# Reading an Interface: A Minibinder for a HIRAN Domain-Containing Protein

The target is a HIRAN domain-containing protein from Bacillales. The binder is a 73-residue minibinder built from four helices.

Target sequence: MTLFYYIASDKKLPTGSFGKKKTIMKLKDALELHPPQANSLPATIELTHLYEQNTEVYETEEDAAGLYISGPLTNQDTSRHFRHPFVYQVDHDGGSFSISKRNQEIRPQSYLLGKKCLTELFTYLNRILESGEDAELFACWAHGIERFEEPRNSKLDLVLDLNIFELGDEFEWQERQYIVVKK
Starting design: MNSEKKRDAYILILIFQAVLKQSGDEELKRRIKKIIKEYFKDGGDVKEFKEKLKKEIERPNPDLAEELEKILN

The predicted pose of the binder on its target:
């Protein structure tokens, strides 16, 4: 059972990975920064023919955190939850869609990762929306193979105006929460 | 997952990114990363790990399949 996050739009959206800050270097150089431990599984692999190949290195854990957006969904009825026809799945990589002041103090790395993912989410939304447009956000658990079985919890409904919204240090995209993000 | 396992998983990801760079297939890279993380998270079975990796390379990616065979054995 997994919590899934979605964006719905009246236009097609860019998909793939967003927000990661990577450094490209040769595998030889990357392994000098991160040497395999003796008797570990990585140490058993013959690598000399790969040393000159490029690999992706991240300076910090939050540099490796971001978004992955896939879709649009094609074989599901989304009309009970969304007004817009193009629905995409959004995954957070390396973090979460939740930050709190409490976690800033007691779990600062988790806070930084959550803030990175939320910042990239709202950067993405601001980039794809033109003035007068909106997008719809929804999150829910998947039960077996079916999606969208859980209804919106109207007590959690939220409208965010990107022209005035600031992410601060307290935000959570909650289960069964429907959010309209407008510009 | 303890820090030693997180480090080993990261190093394997660096290695497989070097193998996969020729393909340019971002979705395949993402799937391979998940397989690596699951292996270290679950106290992994090497046989199951190799089977999952082979399943990903059985598709028509002959250059990738050749490279993966070199490094898996």
């Amino acid at each position: 059972m997994t919590l899934f996050y979605y964006i719905a739009s009246d236009k097609k959206l860019p998909t793939g990975s967003f927000g990661k800050k990577k450094t490209i270097m040769k595998l030889k150089d990357a392994l000098e920064l991160h040497p395999p431990q003796a008797n570990s599984l990585p140490a058993t692999i013959e690598l000399t023919h790969l040393y000159e190949q490029n690999t992706e290195v991240y300076e910090t854990e939050e540099d490796a955190a971001g978004l992955y957006i896939s879709g649009p969904l094609t074989n599901q009825d989304t009309s009970r939850h969304f007004r817009h026809p193009f629905v995409y799945q959004v995954d957070h990589d390396g973090g979460s869609f939740s930050i709190s002041k409490r976690n800033q103090e007691i779990r600062p790395q988790s806070y930084l990762l959550g803030k990175k993912c939320l910042t990239e989410l709202f950067t993405y939304l601001n980039r794809i929306l033109e003035s007068g447009e909106d997008a719809e956000l929804f999150a829910c658990w998947a039960h077996g193979i079916e999606r969208f079985e859980e209804p919106r919890n109207s007590k959690l409904d939220l409208v965010l105006d990107l022209n005035i919204f600031e992410l601060g240090d307290e935000f959570e995209w909650q289960e069964r929460q429907y959010i309209v993000v407008k510009k | 997952m303890n820090s030693e396992k997180k480090r080993d998983a990261y190093i394997l990801i660096l290695i497989f990114q070097a193998v996969l760079k020729q393909s340019g297939d971002e979705e395949l890279k993402r799937r391979i990363k998940k397989i690596i993380k699951e292996y270290f998270k679950d106290g992994g079975d090497v046989k199951e790990f190799k089977e999952k990796l082979k399943k990903e390379i059985e598709r028509p990616n002959p250059d990738l399949a050749e490279e993966l065979e070199k490094i898996l054995n």

The structures are computed, and so is every effect on binding: these are a prediction model's presumably reasonable guesses, not laboratory results.

In the starting model, the binder's helix 1 does most of the work. Tyr10, Ile11, Leu12, Leu14 and Ile15 lie against a largely greasy surface that includes the target's His34, Pro36, Leu41, Pro42 and Leu47. Lys6 forms a salt bridge with the target's Glu61, and Gln17 hydrogen-bonds to Thr55. Helix 2 faces the target's Tyr68 and the acidic pair Asp91 and Asp93, while helices 3 and 4 add contacts at the edge. This design is the first "current lead", the design each variant is compared with.

## E4R/L14A/F40L

Problem: Glu4 and Leu14 sit on helix 1, Phe40 on helix 2. What happens when they become arginine, alanine and leucine?

Solution: The variant ranks far worse, and the current lead stays. Leu14 had packed on the target's His34, with its backbone hydrogen-bonded to Thr55; Glu4 and Phe40 made only marginal contacts, near Gln37 and Leu41. The model finds no reliable placement for the variant, so its new contacts can't be read. Alanine's small side chain probably fills the space at position 14 poorly, but the three mutations aren't separated.

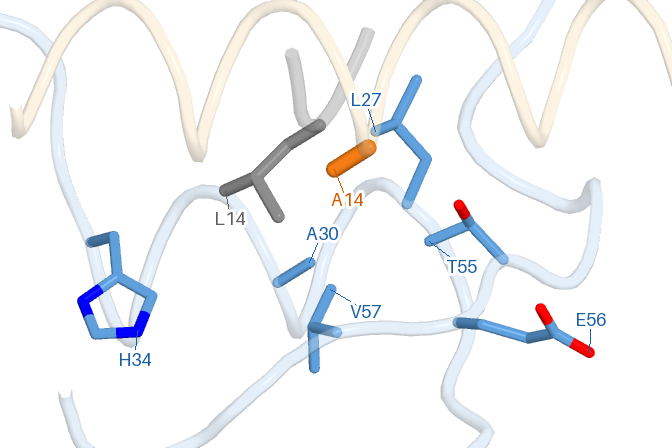
Close-up of L14A, with the old side chain gray, the new one orange and the target's Leu27, Ala30, His34, Thr55, Glu56 and Val57 blue. Throughout, dashed lines are the polar contacts of just the one model drawn; the discussion ignores those that don't recur across predictions.

## R30H/K70R

Problem: Arg30, on helix 2, packs on the target's Tyr68 and forms salt bridges with Asp91 and Asp93. Lys70, on helix 4, has no steady contact. What do histidine and arginine do here?

Solution: The modelled interface improves, and this variant becomes the current lead. His30 still packs on Tyr68 and trades the salt bridges for a hydrogen bond to Asp91. Lys33 now pairs with Asp93, and the backbone of Glu27 hydrogen-bonds to Tyr68. Histidine's aromatic ring may suit a place beside a tyrosine, though Arg70, still without a steady contact, can't be ruled out as a contributor.

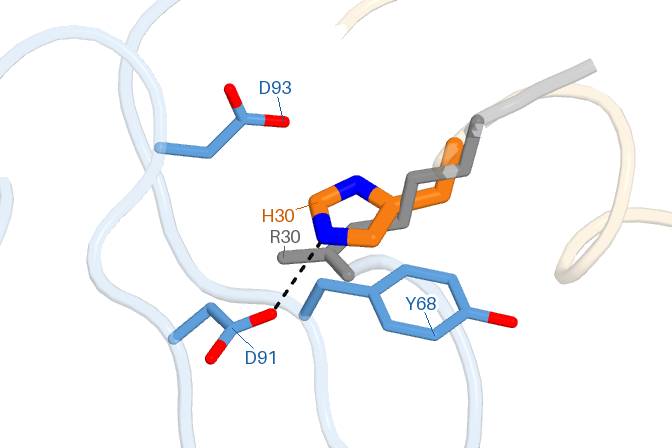
Close-up of R30H with the target's Tyr68, Asp91 and Asp93.

## K6R/I15H

Problem: On helix 1, Lys6 forms a salt bridge with the target's Glu61, and Ile15 packs on Pro42 and Leu47. How does the design fare with arginine and histidine instead?

Solution: This pair is predicted to diminish binding by a large margin, so the current lead is unchanged. No trustworthy pose emerges to show what replaces the old contacts. K6R keeps the positive charge, whereas I15H puts a polar side chain among greasy neighbours, which makes it the likelier culprit, though that remains an inference.

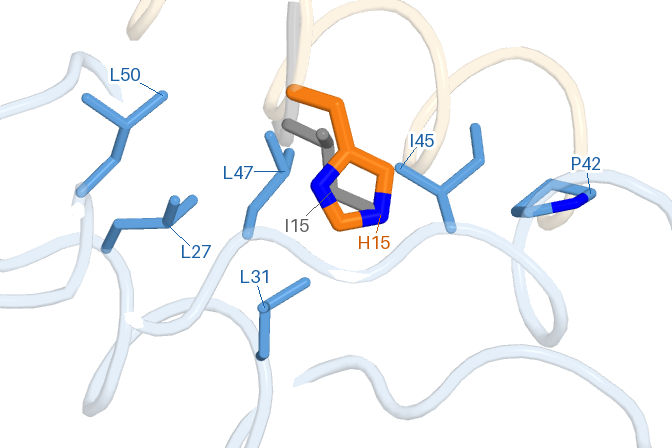
Close-up of I15H with the target's Leu27, Leu31, Pro42, Ile45, Leu47 and Leu50.

## D8E/L12I

Problem: Asp8 and Leu12, both on helix 1, pack on the target's Pro42. Each now takes a close relative, glutamate and isoleucine. Does such a conservative swap matter?

Solution: The variant ranks worse, and the current lead holds. Yet the contacts grow: Glu8 reaches Ser40 as well as Pro42 and hydrogen-bonds to the backbone of Leu41, while Ile12 packs on both Leu41 and Pro42. His30 also packs on Asp91. Nothing in these contacts explains the decline; a longer contact list is no guarantee of a better prediction.

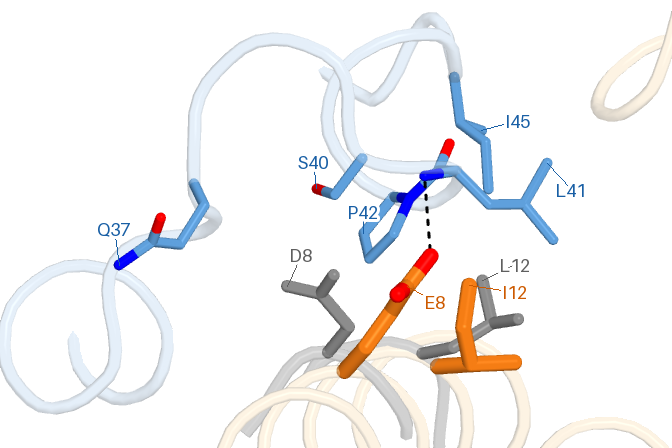
Close-up of D8E and L12I with the target's Gln37, Ser40, Leu41, Pro42 and Ile45.

## I11V/E67A

Problem: Ile11, on helix 1, packs on the target's His34, Pro36 and Pro42. Glu67, on helix 4, only grazes His49. What follows from valine and alanine?

Solution: The modelled interface is essentially unchanged, and the current lead stays. Val11 keeps all three of Ile11's partners, while Ala67 has no steady contact. Small gains appear elsewhere, including a hydrogen bond from Asp8 to Gln37. Valine is slightly smaller but equally greasy, which probably explains why it is tolerated.

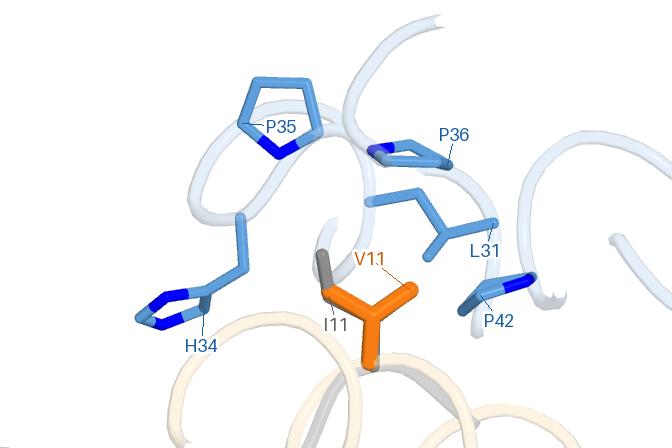
Close-up of I11V with the target's Leu31, His34, Pro35, Pro36 and Pro42.

## Q22P/E27D

Problem: Gln22 lies in the loop after helix 1 and has no steady contact. Glu27, on helix 2, hydrogen-bonds to the target's Tyr68 through its backbone. What do proline and aspartate change?

Solution: The variant ranks better and becomes the current lead. Asp27 keeps the backbone hydrogen bond, adds one from its side chain to Tyr68, and packs on that residue too. Pro22 comes only loosely near Gln53. The extra polar contact at Tyr68 may help, but the proline's share is unknown.

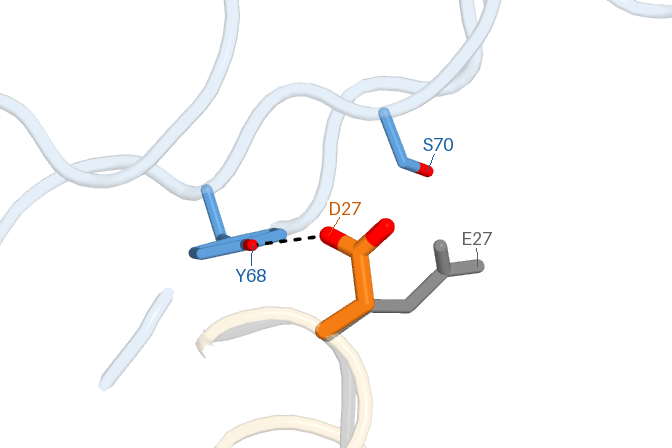
Close-up of E27D with the target's Tyr68 and Ser70.

## K29R/V46E

Problem: Neither Lys29, on helix 2, nor Val46, on helix 3, has a steady contact in the current lead. Does arginine or glutamate give them a role?

Solution: Predicted binding holds about level, so the current lead is kept. Arg29 lies only loosely near the target's Glu56, and Glu46 touches nothing steadily. Glu26 shifts from an unfavourable closeness to Glu56 to packing on Tyr68. K29R preserves the positive charge, consistent with its small effect.

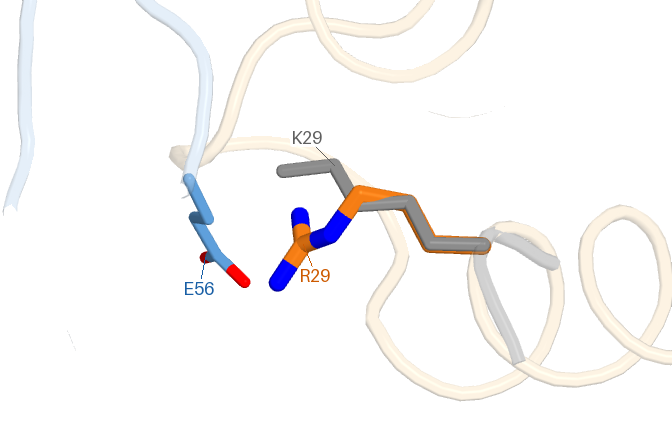
Close-up of K29R with the target's Glu56.

## Y10S/L12D/E67D

Problem: Tyr10 packs on the target's His34 and hydrogen-bonds to the backbone of Tyr58; Leu12 packs on Pro42; Glu67, on helix 4, sits loosely near Glu46 and His49. What if they become serine, aspartate and aspartate?

Solution: Predicted binding drops sharply, and the current lead stands. The model can't place this variant reliably, so the fate of each contact is unknown. The likely trouble is on helix 1, where a large aromatic and a greasy side chain give way to a small polar one and a charged one.

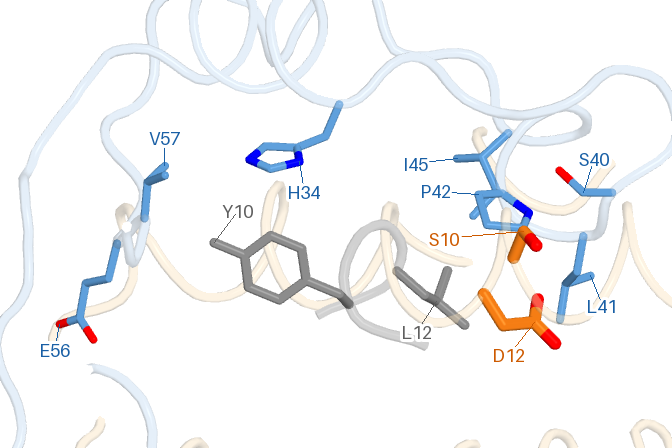
Close-up of Y10S and L12D, the variant laid onto the earlier design's pose, with the target's His34, Ser40, Leu41, Pro42, Ile45, Glu56 and Val57.

## R7H/I11V/N61R

Problem: Arg7, on helix 1, hydrogen-bonds to the backbone of the target's Pro35. I11V returns, and Asn61, in a loop without steady contacts, becomes arginine. What does the trio do?

Solution: It ranks far better and becomes the current lead. His7 keeps the hydrogen bond to Pro35 and also packs on His34. Val11 again holds His34, Pro36 and Pro42, and Arg61 touches nothing steadily. On helix 3, Val46 and Phe49 now pack on Leu41, while Leu72 lets go of it. Histidine's ability to both stack and hydrogen-bond is a plausible reason, but no variant tests R7H alone.

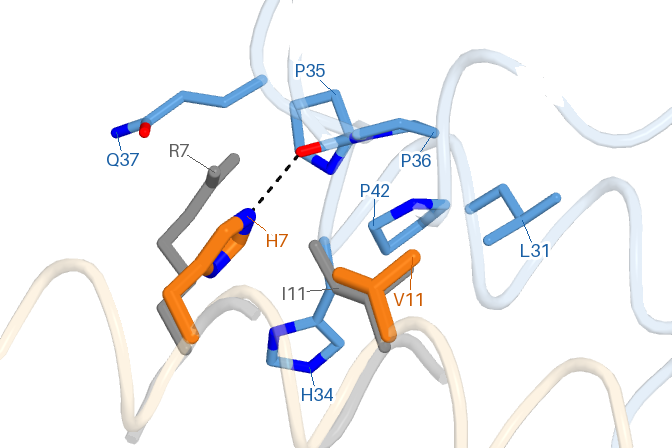
Close-up of I11V and R7H with the target's Leu31, His34, Pro35, Pro36, Gln37 and Pro42.

## E4I/Q17F

Problem: Gln17, on helix 1, hydrogen-bonds to the target's Thr55 and to the backbone of Glu56, and packs on both. Glu4 hovers near Gln37. How do phenylalanine and isoleucine compare?

Solution: The modelled interface deteriorates, and the current lead remains. Phe17 packs only on Glu56 and Ile4 has no steady contact. Ile15 also loses Ile45, and helix 2 loses contacts with Tyr68. Phenylalanine's side chain cannot form glutamine's hydrogen bonds, a likely part of the cost.

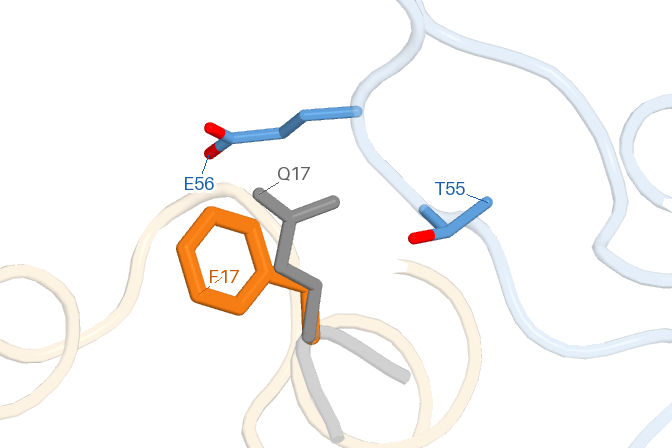
Close-up of Q17F with the target's Thr55 and Glu56.

## K37E/Y39F

Problem: On helix 2, Lys37 forms a salt bridge with the target's Asp93, and Tyr39 sits loosely by Leu41. What does reversing the charge, alongside a phenylalanine, do?

Solution: The variant ranks about the same, leaving the current lead in place. Glu37 loses the salt bridge and Phe39 is as marginal as Tyr39. Asp27 also stops packing on Tyr68, and Val46 on Leu41. The Lys37 bridge may therefore matter little, unless Y39F masks a loss.

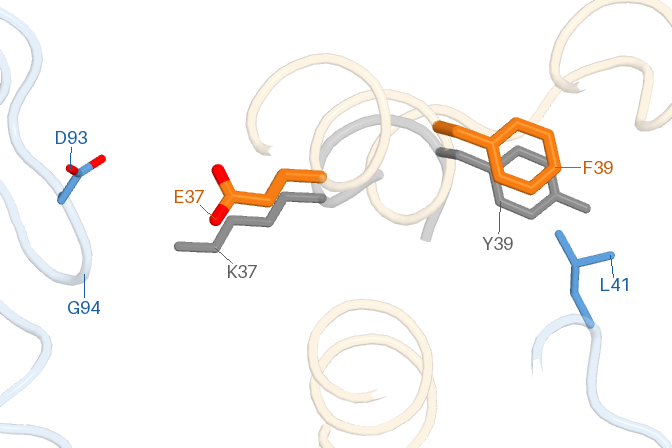
Close-up of K37E and Y39F with the target's Leu41, Asp93 and Gly94.

## L14V/H30M

Problem: Leu14 packs on the target's His34, and His30 packs on Tyr68 and Asp91 while hydrogen-bonding to Asp91. What if they become valine and methionine?

Solution: This variant is predicted to diminish binding, and the current lead survives. Val14 keeps the backbone hydrogen bond to Thr55 but exchanges His34 for Thr55 and Val57. Met30 packs on Tyr68 and Asp93 without the hydrogen bond. Gln17 loses its contacts with Thr55. Methionine cannot replace histidine's polar role, though either mutation could be responsible.

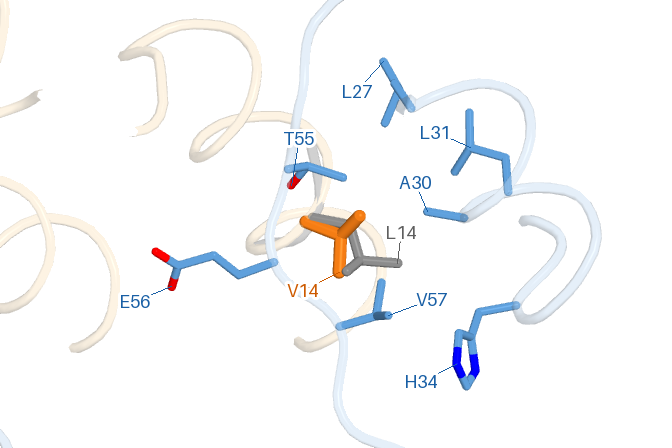
Close-up of L14V with the target's Leu27, Ala30, Leu31, His34, Thr55, Glu56 and Val57.

## I15V/F49A/E67K

Problem: Ile15 packs on the target's Pro42, Ile45 and Leu47; Phe49, on helix 3, on Leu41; and Glu67 packs on and hydrogen-bonds to His49. What do valine, alanine and lysine leave?

Solution: The variant ranks worse, so the current lead carries on. Val15 keeps only Leu47, Ala49 touches nothing steadily, and Lys67 packs on Leu50 instead of His49. Smaller side chains at 15 and 49 probably cover less greasy surface, but the shares can't be divided.

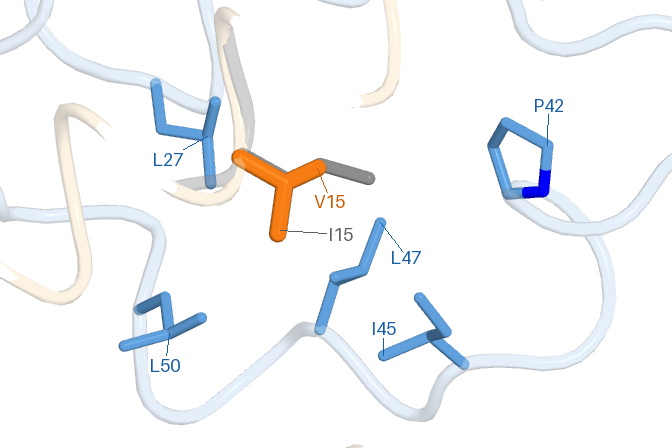
Close-up of I15V with the target's Leu27, Pro42, Ile45, Leu47 and Leu50.

## K6N/A18L/K33D

Problem: Lys6 pairs with the target's Glu61, Ala18 packs on Leu27, and Lys33, on helix 2, pairs with Asp93 despite lying near Lys20. How do asparagine, leucine and aspartate fare?

Solution: The modelled interface deteriorates greatly, and the current lead is retained. Both salt bridges vanish. Leu18 reaches Leu27, Leu50, Gln53 and Thr55, yet Leu14 loses His34 and its backbone bond to Thr55, and Val11 also leaves His34. Removing two positive charges facing acidic residues is a likely cost; whether the bulkier Leu18 adds to it is unresolved.

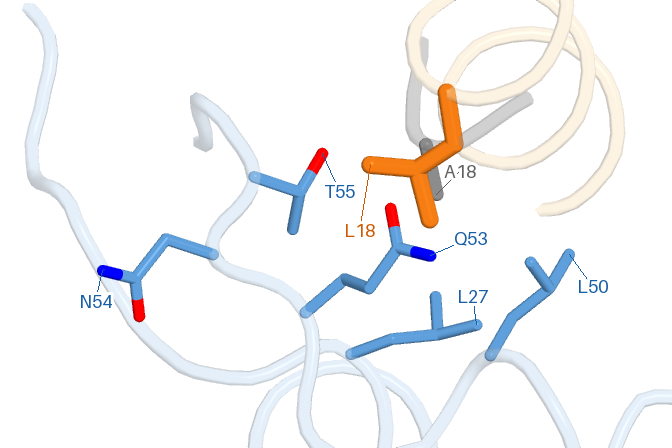
Close-up of A18L with the target's Leu27, Leu50, Gln53, Asn54 and Thr55.

## H7F/L14Y

Problem: His7 and Leu14 both pack on the target's His34, and His7 hydrogen-bonds to the backbone of Pro35. What do two larger aromatics bring?

Solution: They rank far worse, and the current lead stays put. Phe7 packs on His34 and Pro35 but loses the hydrogen bond. Tyr14 gains Glu56 and Val57, yet neighbouring Tyr10 loses both His34 and its bond to Tyr58. The added bulk may crowd out Tyr10, though the two mutations aren't isolated.

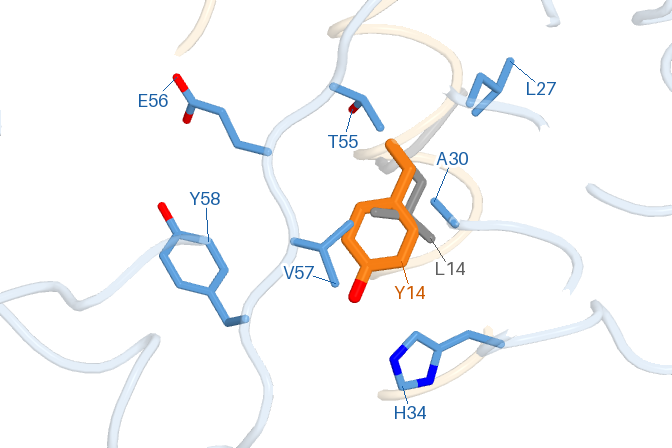
Close-up of L14Y with the target's Leu27, Ala30, His34, Thr55, Glu56, Val57 and Tyr58.

## Y10Q/V11Y/E26V

Problem: Tyr10 packs on the target's His34 and bonds to the backbone of Tyr58, Val11 packs beside it, and Glu26, on helix 2, contacts Tyr68 but lies near like-charged Glu56. What do glutamine, tyrosine and valine do?

Solution: Together they are predicted to diminish binding, and the current lead is not replaced. Gln10 keeps His34 but loses Tyr58. Tyr11 spreads across Leu31, His34, Pro35, Pro36, Pro42 and Leu47, while Val26 scarcely meets Tyr68. Lys37 also loses Asp93. Losing Tyr10's hydrogen bond may outweigh Tyr11's wider packing, but the mutations remain entangled.

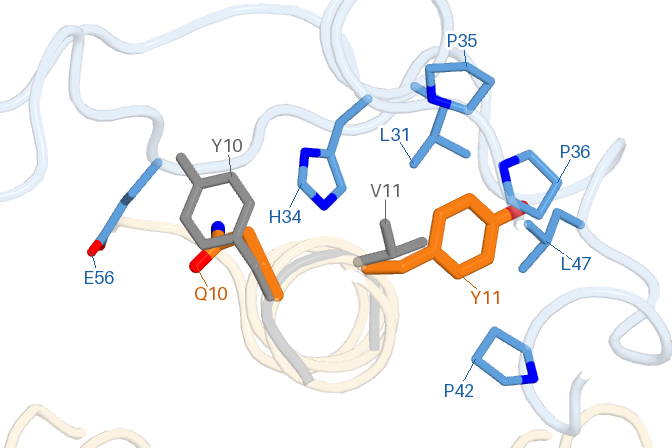
Close-up of V11Y and Y10Q with the target's Leu31, His34, Pro35, Pro36, Pro42, Leu47 and Glu56.

## The final design

The overall best is the R7H/I11V/N61R variant, which also carries R30H/K70R and Q22P/E27D. It ranks far better than the starting design, with a confidently modelled interface.

Final design: MNSEKKHDAYVLILIFQAVLKPSGDEDLKHRIKKIIKEYFKDGGDVKEFKEKLKKEIERPRPDLAEELERILN

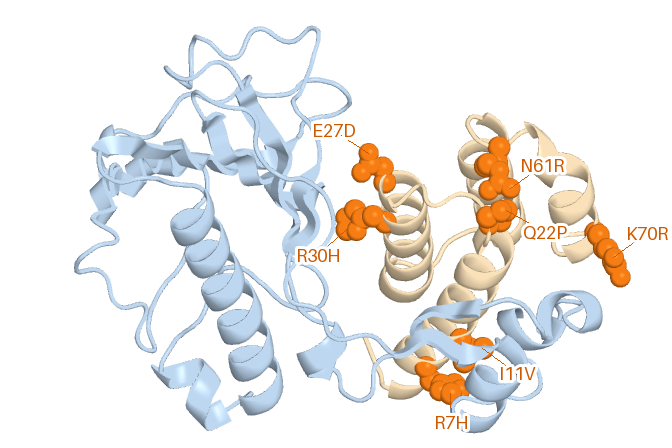
The whole final complex, with the target pale blue, the binder pale orange and the side chains that differ from the start shown as orange spheres.

## What this target wants from a binder

The predictions favor a greasy helix 1 against the target's His34, Pro36, Pro42, Ile45 and Leu47. Leucine at 12 and 14 and isoleucine at 15 outrank every variant that changes them, though always in company with other mutations. Position 11 accepts isoleucine or valine. Tyr10 and Gln17 appear to earn their places by combining packing with hydrogen bonds, and His7 does the same in the best design.

On helix 2, the favored set is Asp27 and His30 beside Tyr68 and Asp91. Positive charge at 6 and 33 suits Glu61 and Asp93, but K6R appears in a failed pair, so charge alone may not suffice at 6. Lys37 looks more dispensable.

The predictions advise against polar or charged side chains in the greasy stretch of helix 1, and against judging a mutation by added contacts alone: D8E/L12I, A18L and V11Y all gain contacts within variants that rank worse. Since most mutations came in groups, these are leads to test singly, not settled rules.